The target was a sulfurtransferase of the TusA family from Natrialbaceae.

Target sequence: MTDARNPDVTIDSRDASCPGPLIDLIGKVKGLDAGTVVELQPTERNSTTDVPEWLEEAGYDLVDIEERNEYWSIYLEVN

Starting nanobody, numbered sequentially along the chain: DVQLQASGGGSVQAGGSLRLSCVASQNIEDLDAMGWYRQVPGSQRERVALIIGSRIHYAGSVEGRFTISRDNAKNSIYLQMNNLKPEDSAVYYCRAYGDGDYWGQGTQVTVSS

Co-folded model of the target and the binder:
């Protein structure tokens, strides 16, 4: 298991408006092995609600959410 | 693989309505997301409406005029387009995310003033 602060994959969605970051995530996770830790980087606060809700519905594990200076880092694990 | 069949396009006068349908070849409850995109010749496809899990998202240009819906029993999604404008003229595409990223054939919508 990879440290949440050292993700295996980073998805930069900082230029995308909602729901773009969630779409980027959905498109990426299908190709990833179980146990992979993914960092998603949205700029809109709505993603900090929308993404965790989708993760729970889809059965992925939310690891952490960290607020950065100009974006959020949302960490999840592929199961 | 998921097969998607879009239908319901046509020609209407400005202010009119159309309803698009998209039928999937598998149980749409198993898909992560489904929705509609549109494309005017020479431009990139633009997102119109999406259902992602329990959430629905619309492009700002269609919000309040278009409604996306899902009928799980018919493995279908729909796009009800009201108060159509000439700028809504485009080829409309159904899209799905499942075990991959899938697109249907386009259906032409033409709105004349």
């Amino acid at each position: 298991m990879t440290d949440a602060r050292n993700p295996d994959v980073t998805i930069d969605s900082r230029d995308a408006s909602c729901p773009g970051p969630l779409i980027d995530l959905i498109g990426k996770v299908k190709g990833l092995d179980a146990g992979t830790v993914v960092e998603l980087q949205p700029t809109e606060r709505n993603s900090t609600t929308d993404v965790p809700e989708w993760l729970e519905e889809a059965g992925y594990d939310l690891v952490d959410i960290e607020e950065r200076n100009e974006y959020w880092s949302i960490y999840l694990e592929v199961n | 693989d998921v097969q998607l069949q879009a239908s319901g396009g046509g020609s209407v006068q400005a202010g009119g309505s159309l309803r698009l349908s998209c039928v999937a070849s598998q149980n749409i409850e198993d898909l992560d997301a489904m929705g509609w995109y549109r494309q005017v010749p020479g431009s990139q496809r633009e997102r119109v409406a999406l259902i992602i899990g329990s959430r629905i998202h619309y492009a700002g240009s269609v919000e309040g005029r278009f409604t996306i819906s899902r009928d799980n029993a018919k493995n279908s999604i729909y796009l009800q387009m009201n108060n159509l404008k000439p700028e809504d003229s485009a080829v409309y595409y159904c899209r799905a995310y499942g075990d991959g990223d899938y697109w249907g054939q386009g259906t032409q919508v033409t709105v004349s003033s």

All structures and outcomes here were computed rather than measured, with each change judged from a model of the interface.

## Round 1: R55Y

R55Y, in the nanobody's CDR2 loop, was predicted to be damaging. Arg55 had formed salt bridges with Asp50 and Glu53 on a target helix. Tyrosine has no positive charge to offer this acidic patch, which may explain the loss, although the variant could not be placed on the target with confidence. The starting design remained the incumbent, the best so far and the basis for the next change.

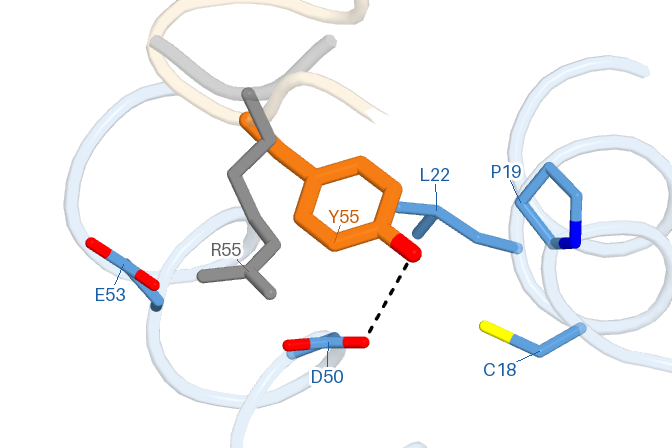
R55Y near target Asp50 and Glu53, with the old side chain in gray, the new one in orange and target residues in blue. Throughout, dashed lines are the polar contacts of just the one model drawn; the text counts only contacts that most of the models share.

## Round 2: I52S

With I52S, also in CDR2, predicted affinity fell sharply. Ile52 had rested against the target's Pro19 and Leu22, and the serine variant had no reliable binding mode. A small, polar side chain probably left that hydrophobic surface poorly covered.

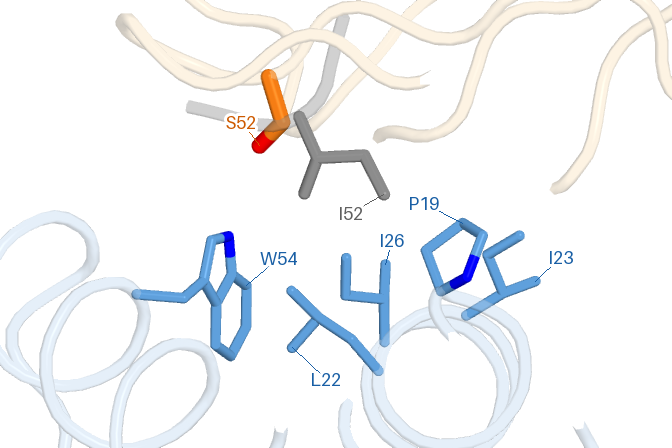
I52S, overlaid on the earlier design's pose, beside target Pro19 and Leu22.

## Round 3: G53E

The CDR2 variant G53E was expected to be a weaker binder. Gly53 had only grazed the target's Glu57. The variant's placement was uncertain, but glutamate would add both bulk and negative charge near an acidic residue, so crowding and repulsion are both plausible causes.

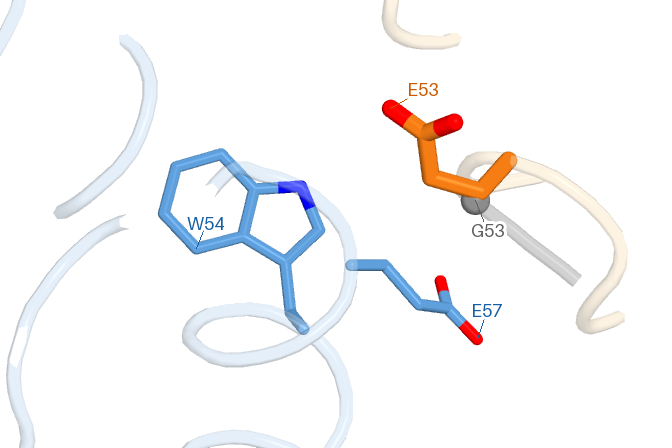
G53E with target Trp54 and Glu57.

## Round 4: D32A

D32A, in CDR1, was predicted to be severely damaging. Asp32 had lain against the target's Ile26 and made a salt bridge with its Lys30. No convincing complex emerged with alanine. A methyl group cannot pair with lysine, so the result suggests that this charge pair helped anchor the loop.

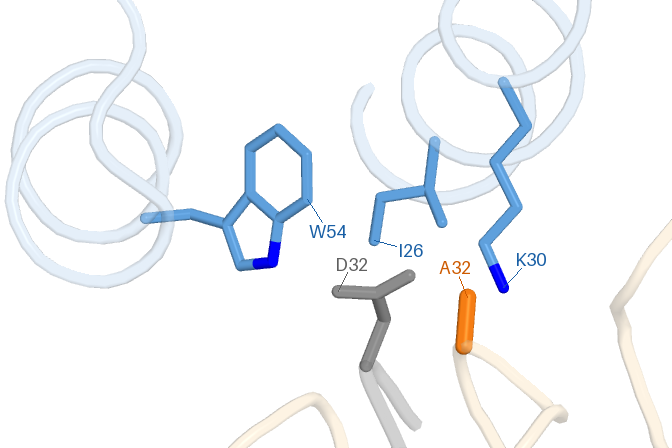
D32A with target Ile26, Lys30 and Trp54.

## Round 5: I52T/R55L/G98P

Combining changes in CDR2 and CDR3 as I52T/R55L/G98P made predicted affinity fall steeply and left the binding mode unresolved. Threonine offered less hydrophobic surface for the target's Pro19 and Leu22, and leucine could not replace the salt bridges of Arg55. Proline would also restrict the backbone where Gly98 had brushed the target's Lys30. Any of these could have contributed.

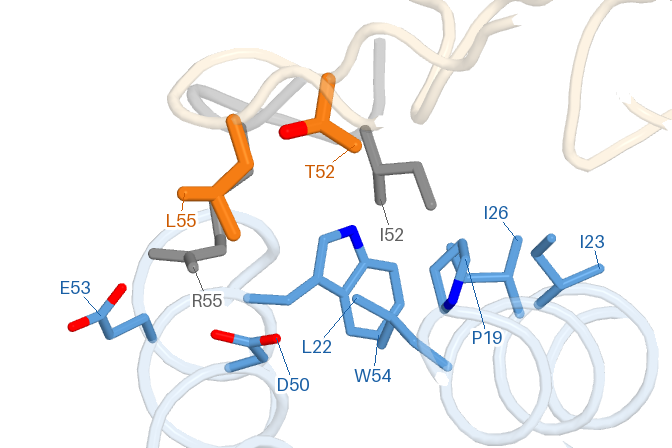
I52T and R55L, overlaid on the earlier design's pose, near target Pro19, Leu22, Asp50 and Glu53.

## Round 6: I52L/G53H/G98S

The I52L/G53H/G98S variant was expected to be a much weaker binder. Leucine kept position 52 hydrophobic but branched differently, while the glycines near the target's Glu57 and Lys30 both acquired side chains. Shape or loop flexibility may have suffered, but without a dependable model of the complex, the contacts could not say which.

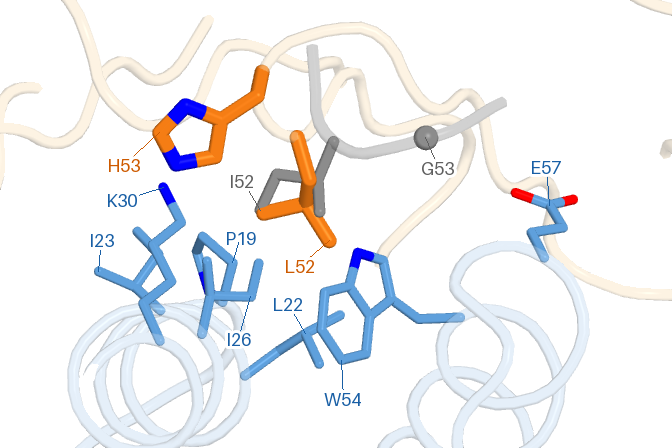
I52L and G53H among target Pro19, Leu22, Trp54 and Glu57.

## Round 7: D32R/L50F/I52T

Predicted affinity fell a long way with D32R/L50F/I52T, which spanned CDR1 and CDR2. Arginine reversed the charge that had paired with the target's Lys30. Phenylalanine put a rigid ring where Leu50 had met the target's Ile23, and threonine again made position 52 smaller and more polar. The variant found no clear seat on the target, and the effects could not be separated.

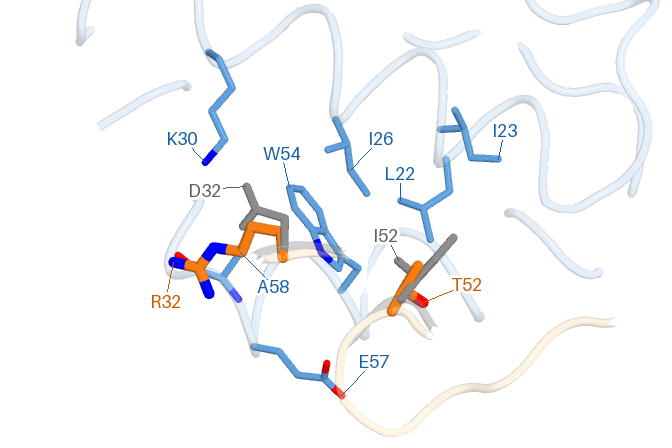
D32R and I52T, superimposed on the earlier design's pose, with target Leu22, Ile26 and Lys30.

## Round 8: D32Q/L50M/H57V

In the same loops, D32Q/L50M/H57V was predicted to be highly damaging. Glutamine can make hydrogen bonds but lacks the charge for a salt bridge with the target's Lys30. The other changes altered the side chains that had covered its Ile23 and Pro19. Losing Asp32 is a reasonable suspect given round 4, though the complex was too uncertain to interpret. The starting design was still the incumbent.

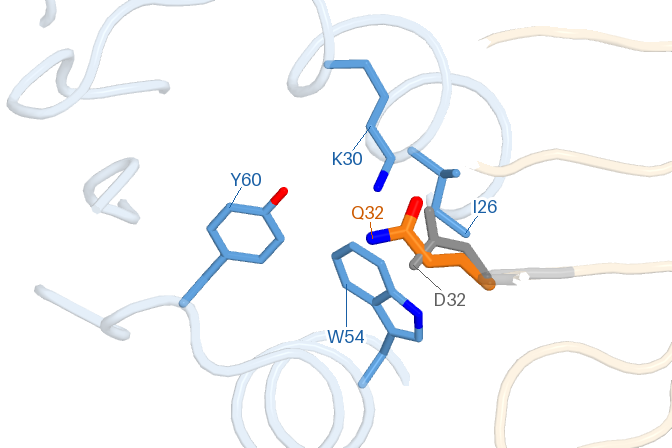
D32Q, superimposed on the earlier design's pose, near target Ile26, Lys30 and Trp54.

## Round 9: Y97L

Y97L, in CDR3, was predicted to be advantageous, and the variant became the incumbent. Tyr97 had stretched across Ile23, Ile26 and Gly27 on a target helix, whereas Leu97 settled against Ile26 alone.

A smaller footprint does not itself explain the gain. A compact aliphatic side chain may have fitted the helix more comfortably and let the nanobody shift a little. In the new model, Asp32 also reached the target's Trp54, and Arg55 paired with the target's Glu53 but no longer its Asp50.

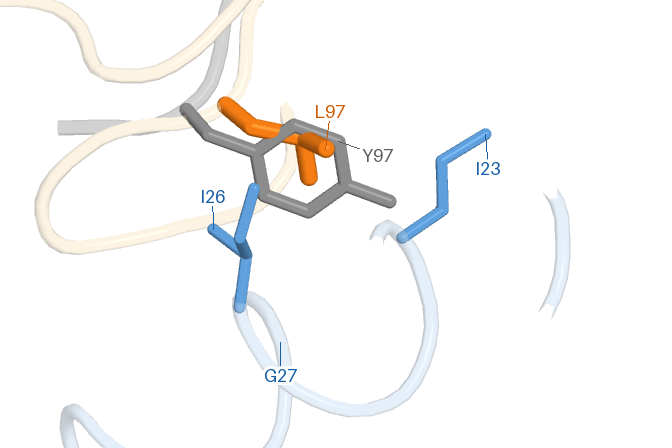
Y97L against target Ile23, Ile26 and Gly27.

## Round 10: R95M

When R95M was added in CDR3, predicted affinity fell, so the arginine stayed. Arg95 had made only glancing contact with the target's Ile23, and Met95 had no consistent contact at all. Elsewhere, the nanobody's Asp32 lost touch with the target's Trp54. This points to an indirect role for Arg95, perhaps in holding the neighbouring loops in position.

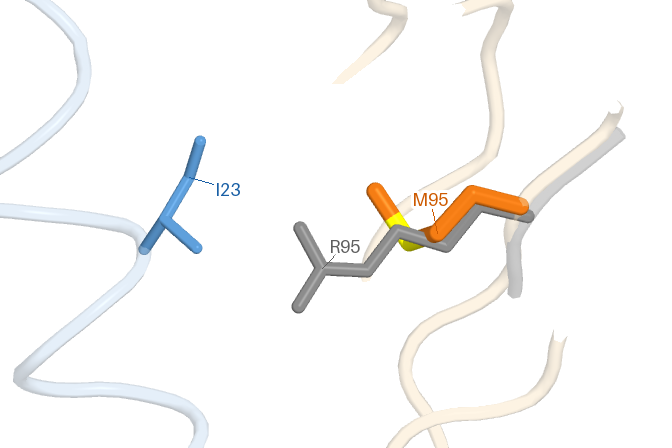
R95M beside target Ile23.

## Round 11: D32K/R55H/G98M

With a change in each CDR, D32K/R55H/G98M was expected to be a far weaker binder. Lysine put a positive charge where Asp32 had paired with the target's Lys30. Histidine, shorter than arginine and mostly neutral, was unlikely to preserve the salt bridge to the target's Glu53, and methionine added bulk in place of Gly98. These remain inferences, since the variant yielded no trustworthy complex.

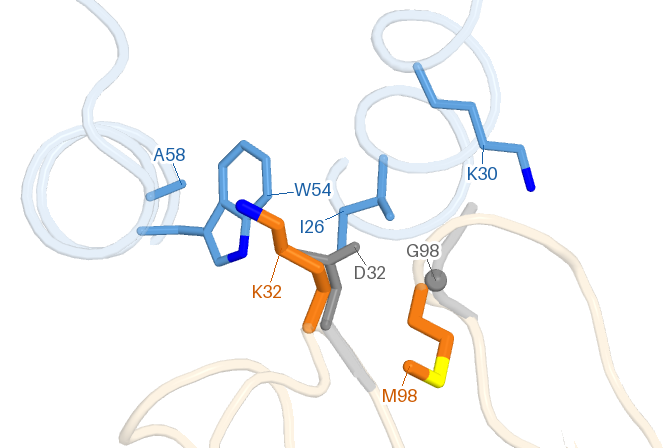
D32K and G98M near target Ile26, Lys30 and Trp54.

## Round 12: S54R/R55K/H57Y

With S54R/R55K/H57Y in CDR2, predicted affinity rose, and all three changes joined Leu97 in the incumbent. Ser54 had hydrogen-bonded to the target's Glu57. Arg54 kept the backbone hydrogen bond, lay along that glutamate and added a salt bridge to it. Lys55 paired with both Asp50 and Glu53 of the target, where the previous incumbent's Arg55 had reached only Glu53.

His57 had rested on the target's Pro19. Tyr57 kept that contact, extended to the target's Cys18 and Asp50, and hydrogen-bonded to the latter. Extra positive charge and broader aromatic packing both seem suited to this surface, but the round did not isolate either.

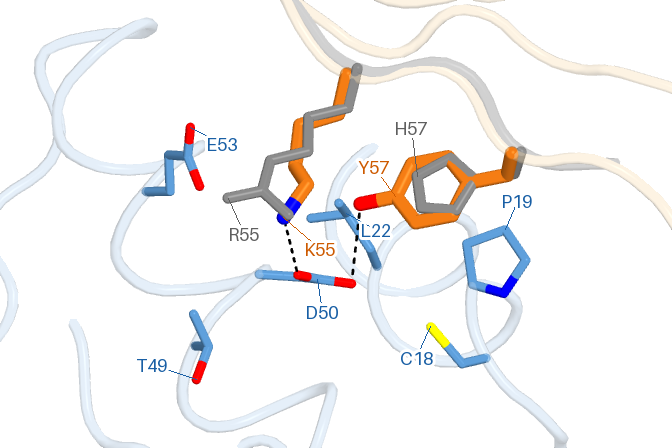
H57Y and R55K with target Cys18, Pro19, Asp50 and Glu53.

## Round 13: D30Q/L31F/D99E

D30Q/L31F/D99E, in CDR1 and CDR3, gave what was expected to be a stronger binder, and it took over as the incumbent. Nanobody positions 30 and 31 had no lasting contact with the target before or after. Glu99, longer than the aspartate it replaced, just reached the target's Lys30, and Leu97 now also met the target's Gly27. Such modest differences do not clearly explain the gain, which may reflect loop shape or a loose attraction to the lysine.

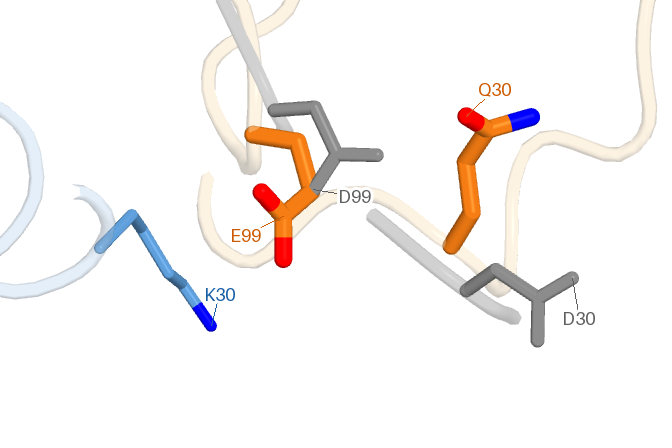
D99E and D30Q with target Lys30.

## Round 14: A33Y

The CDR1 change A33Y was predicted to be very damaging and was not kept. Ala33 had sat lightly against the target's Ile26, while Tyr33 pressed on its Ile23. Meanwhile, the nanobody's framework residue Arg47 lost a hydrogen bond to the backbone of target Ser17, and Leu97 came away from target Gly27. The large ring probably acted as a wedge, making its own contact at the expense of the surrounding fit.

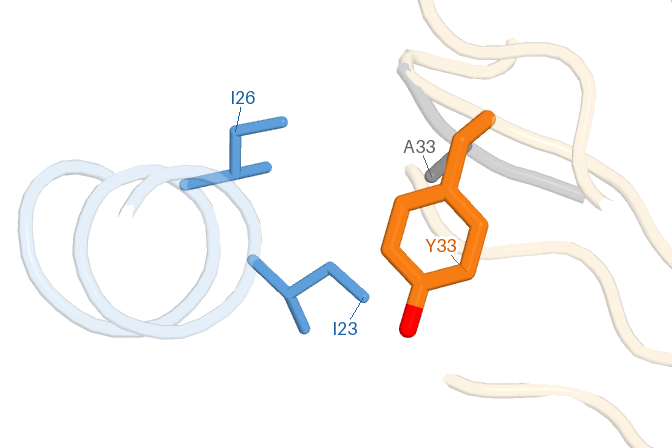
A33Y beside target Ile23 and Ile26.

## Round 15: D32G/R95P/E99A

For D32G/R95P/E99A, in CDR1 and CDR3, predicted affinity fell heavily, and the incumbent stood. Gly32 lost the salt bridge to the target's Lys30 and only skimmed its Ile26 and Trp54. Pro95 made no stable contact, and Leu97 lost its hold on the target's Ile26 and Gly27.

New packing of Ala99 against target Lys30, and of Lys55 against target Asp50, did not compensate. Replacing Asp32 or Arg95 alone had already been costly, so both are plausible contributors.

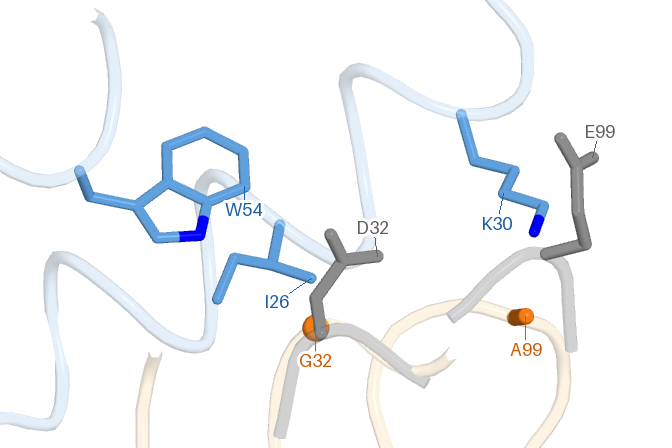
D32G and E99A with target Ile26, Lys30 and Trp54.

## Round 16: Y57N

Back in CDR2, Y57N was predicted to be damaging, and tyrosine was retained. Asn57 still touched the target's Pro19 but gave up its Cys18 and Asp50, including the hydrogen bond. The nanobody's Arg47 also lost its bond to target Ser17, although Arg47 and Ile52 gained contacts with target Pro19 and Ile23, respectively. Asparagine is polar but appears too short to span this site, which supports a role for Tyr57 in its own right.

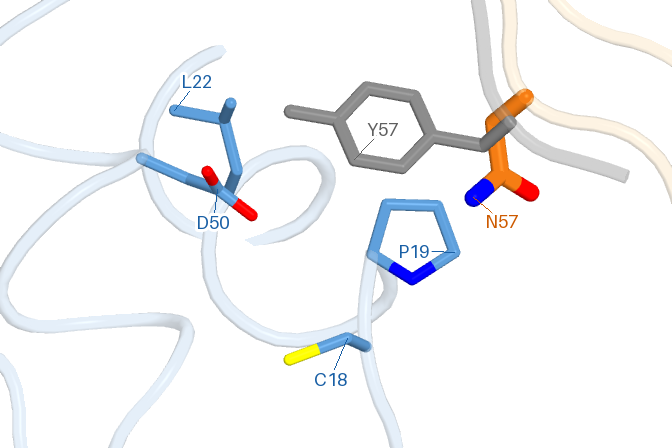
Y57N near target Cys18, Pro19 and Asp50.

## What the target wants

The best design was the incumbent from round 13, carrying D30Q/L31F/S54R/R55K/H57Y/Y97L/D99E. It was expected to be a much stronger binder than the starting nanobody, and its interface was modelled with confidence.

Final sequence: DVQLQASGGGSVQAGGSLRLSCVASQNIEQFDAMGWYRQVPGSQRERVALIIGRKIYYAGSVEGRFTISRDNAKNSIYLQMNNLKPEDSAVYYCRALGEGDYWGQGTQVTVSS

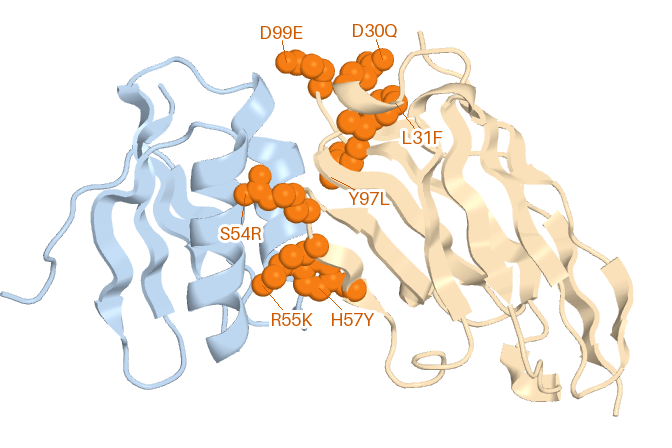
The final complex, with the target in pale blue, the nanobody in pale orange and side chains that differ from the start as orange spheres.

The predictions favor hydrophobic packing flanked by matched charges. The binder's Leu50, Ile52 and Leu97 supply medium-sized aliphatic side chains for the target's Pro19, Leu22, Ile23, Ile26 and Gly27. Framework Arg47 adds packing against target Ile23 and a hydrogen bond to the backbone of target Ser17.

On one flank, the models prefer aspartate at binder position 32, opposite the target's Lys30. On the other, they prefer positive side chains at binder positions 54 and 55, facing the target's Asp50, Glu53 and Glu57. Tyrosine suits binder position 57, where it can cover the target's Cys18 and Pro19 while hydrogen-bonding to its Asp50.

The predictions argue against removing the charge at binder positions 32 or 55, putting a small polar residue at 52 or 57, or placing glutamate at 53. They also favor keeping Ala33 small and Arg95 in place, even though both make only faint contact with the target.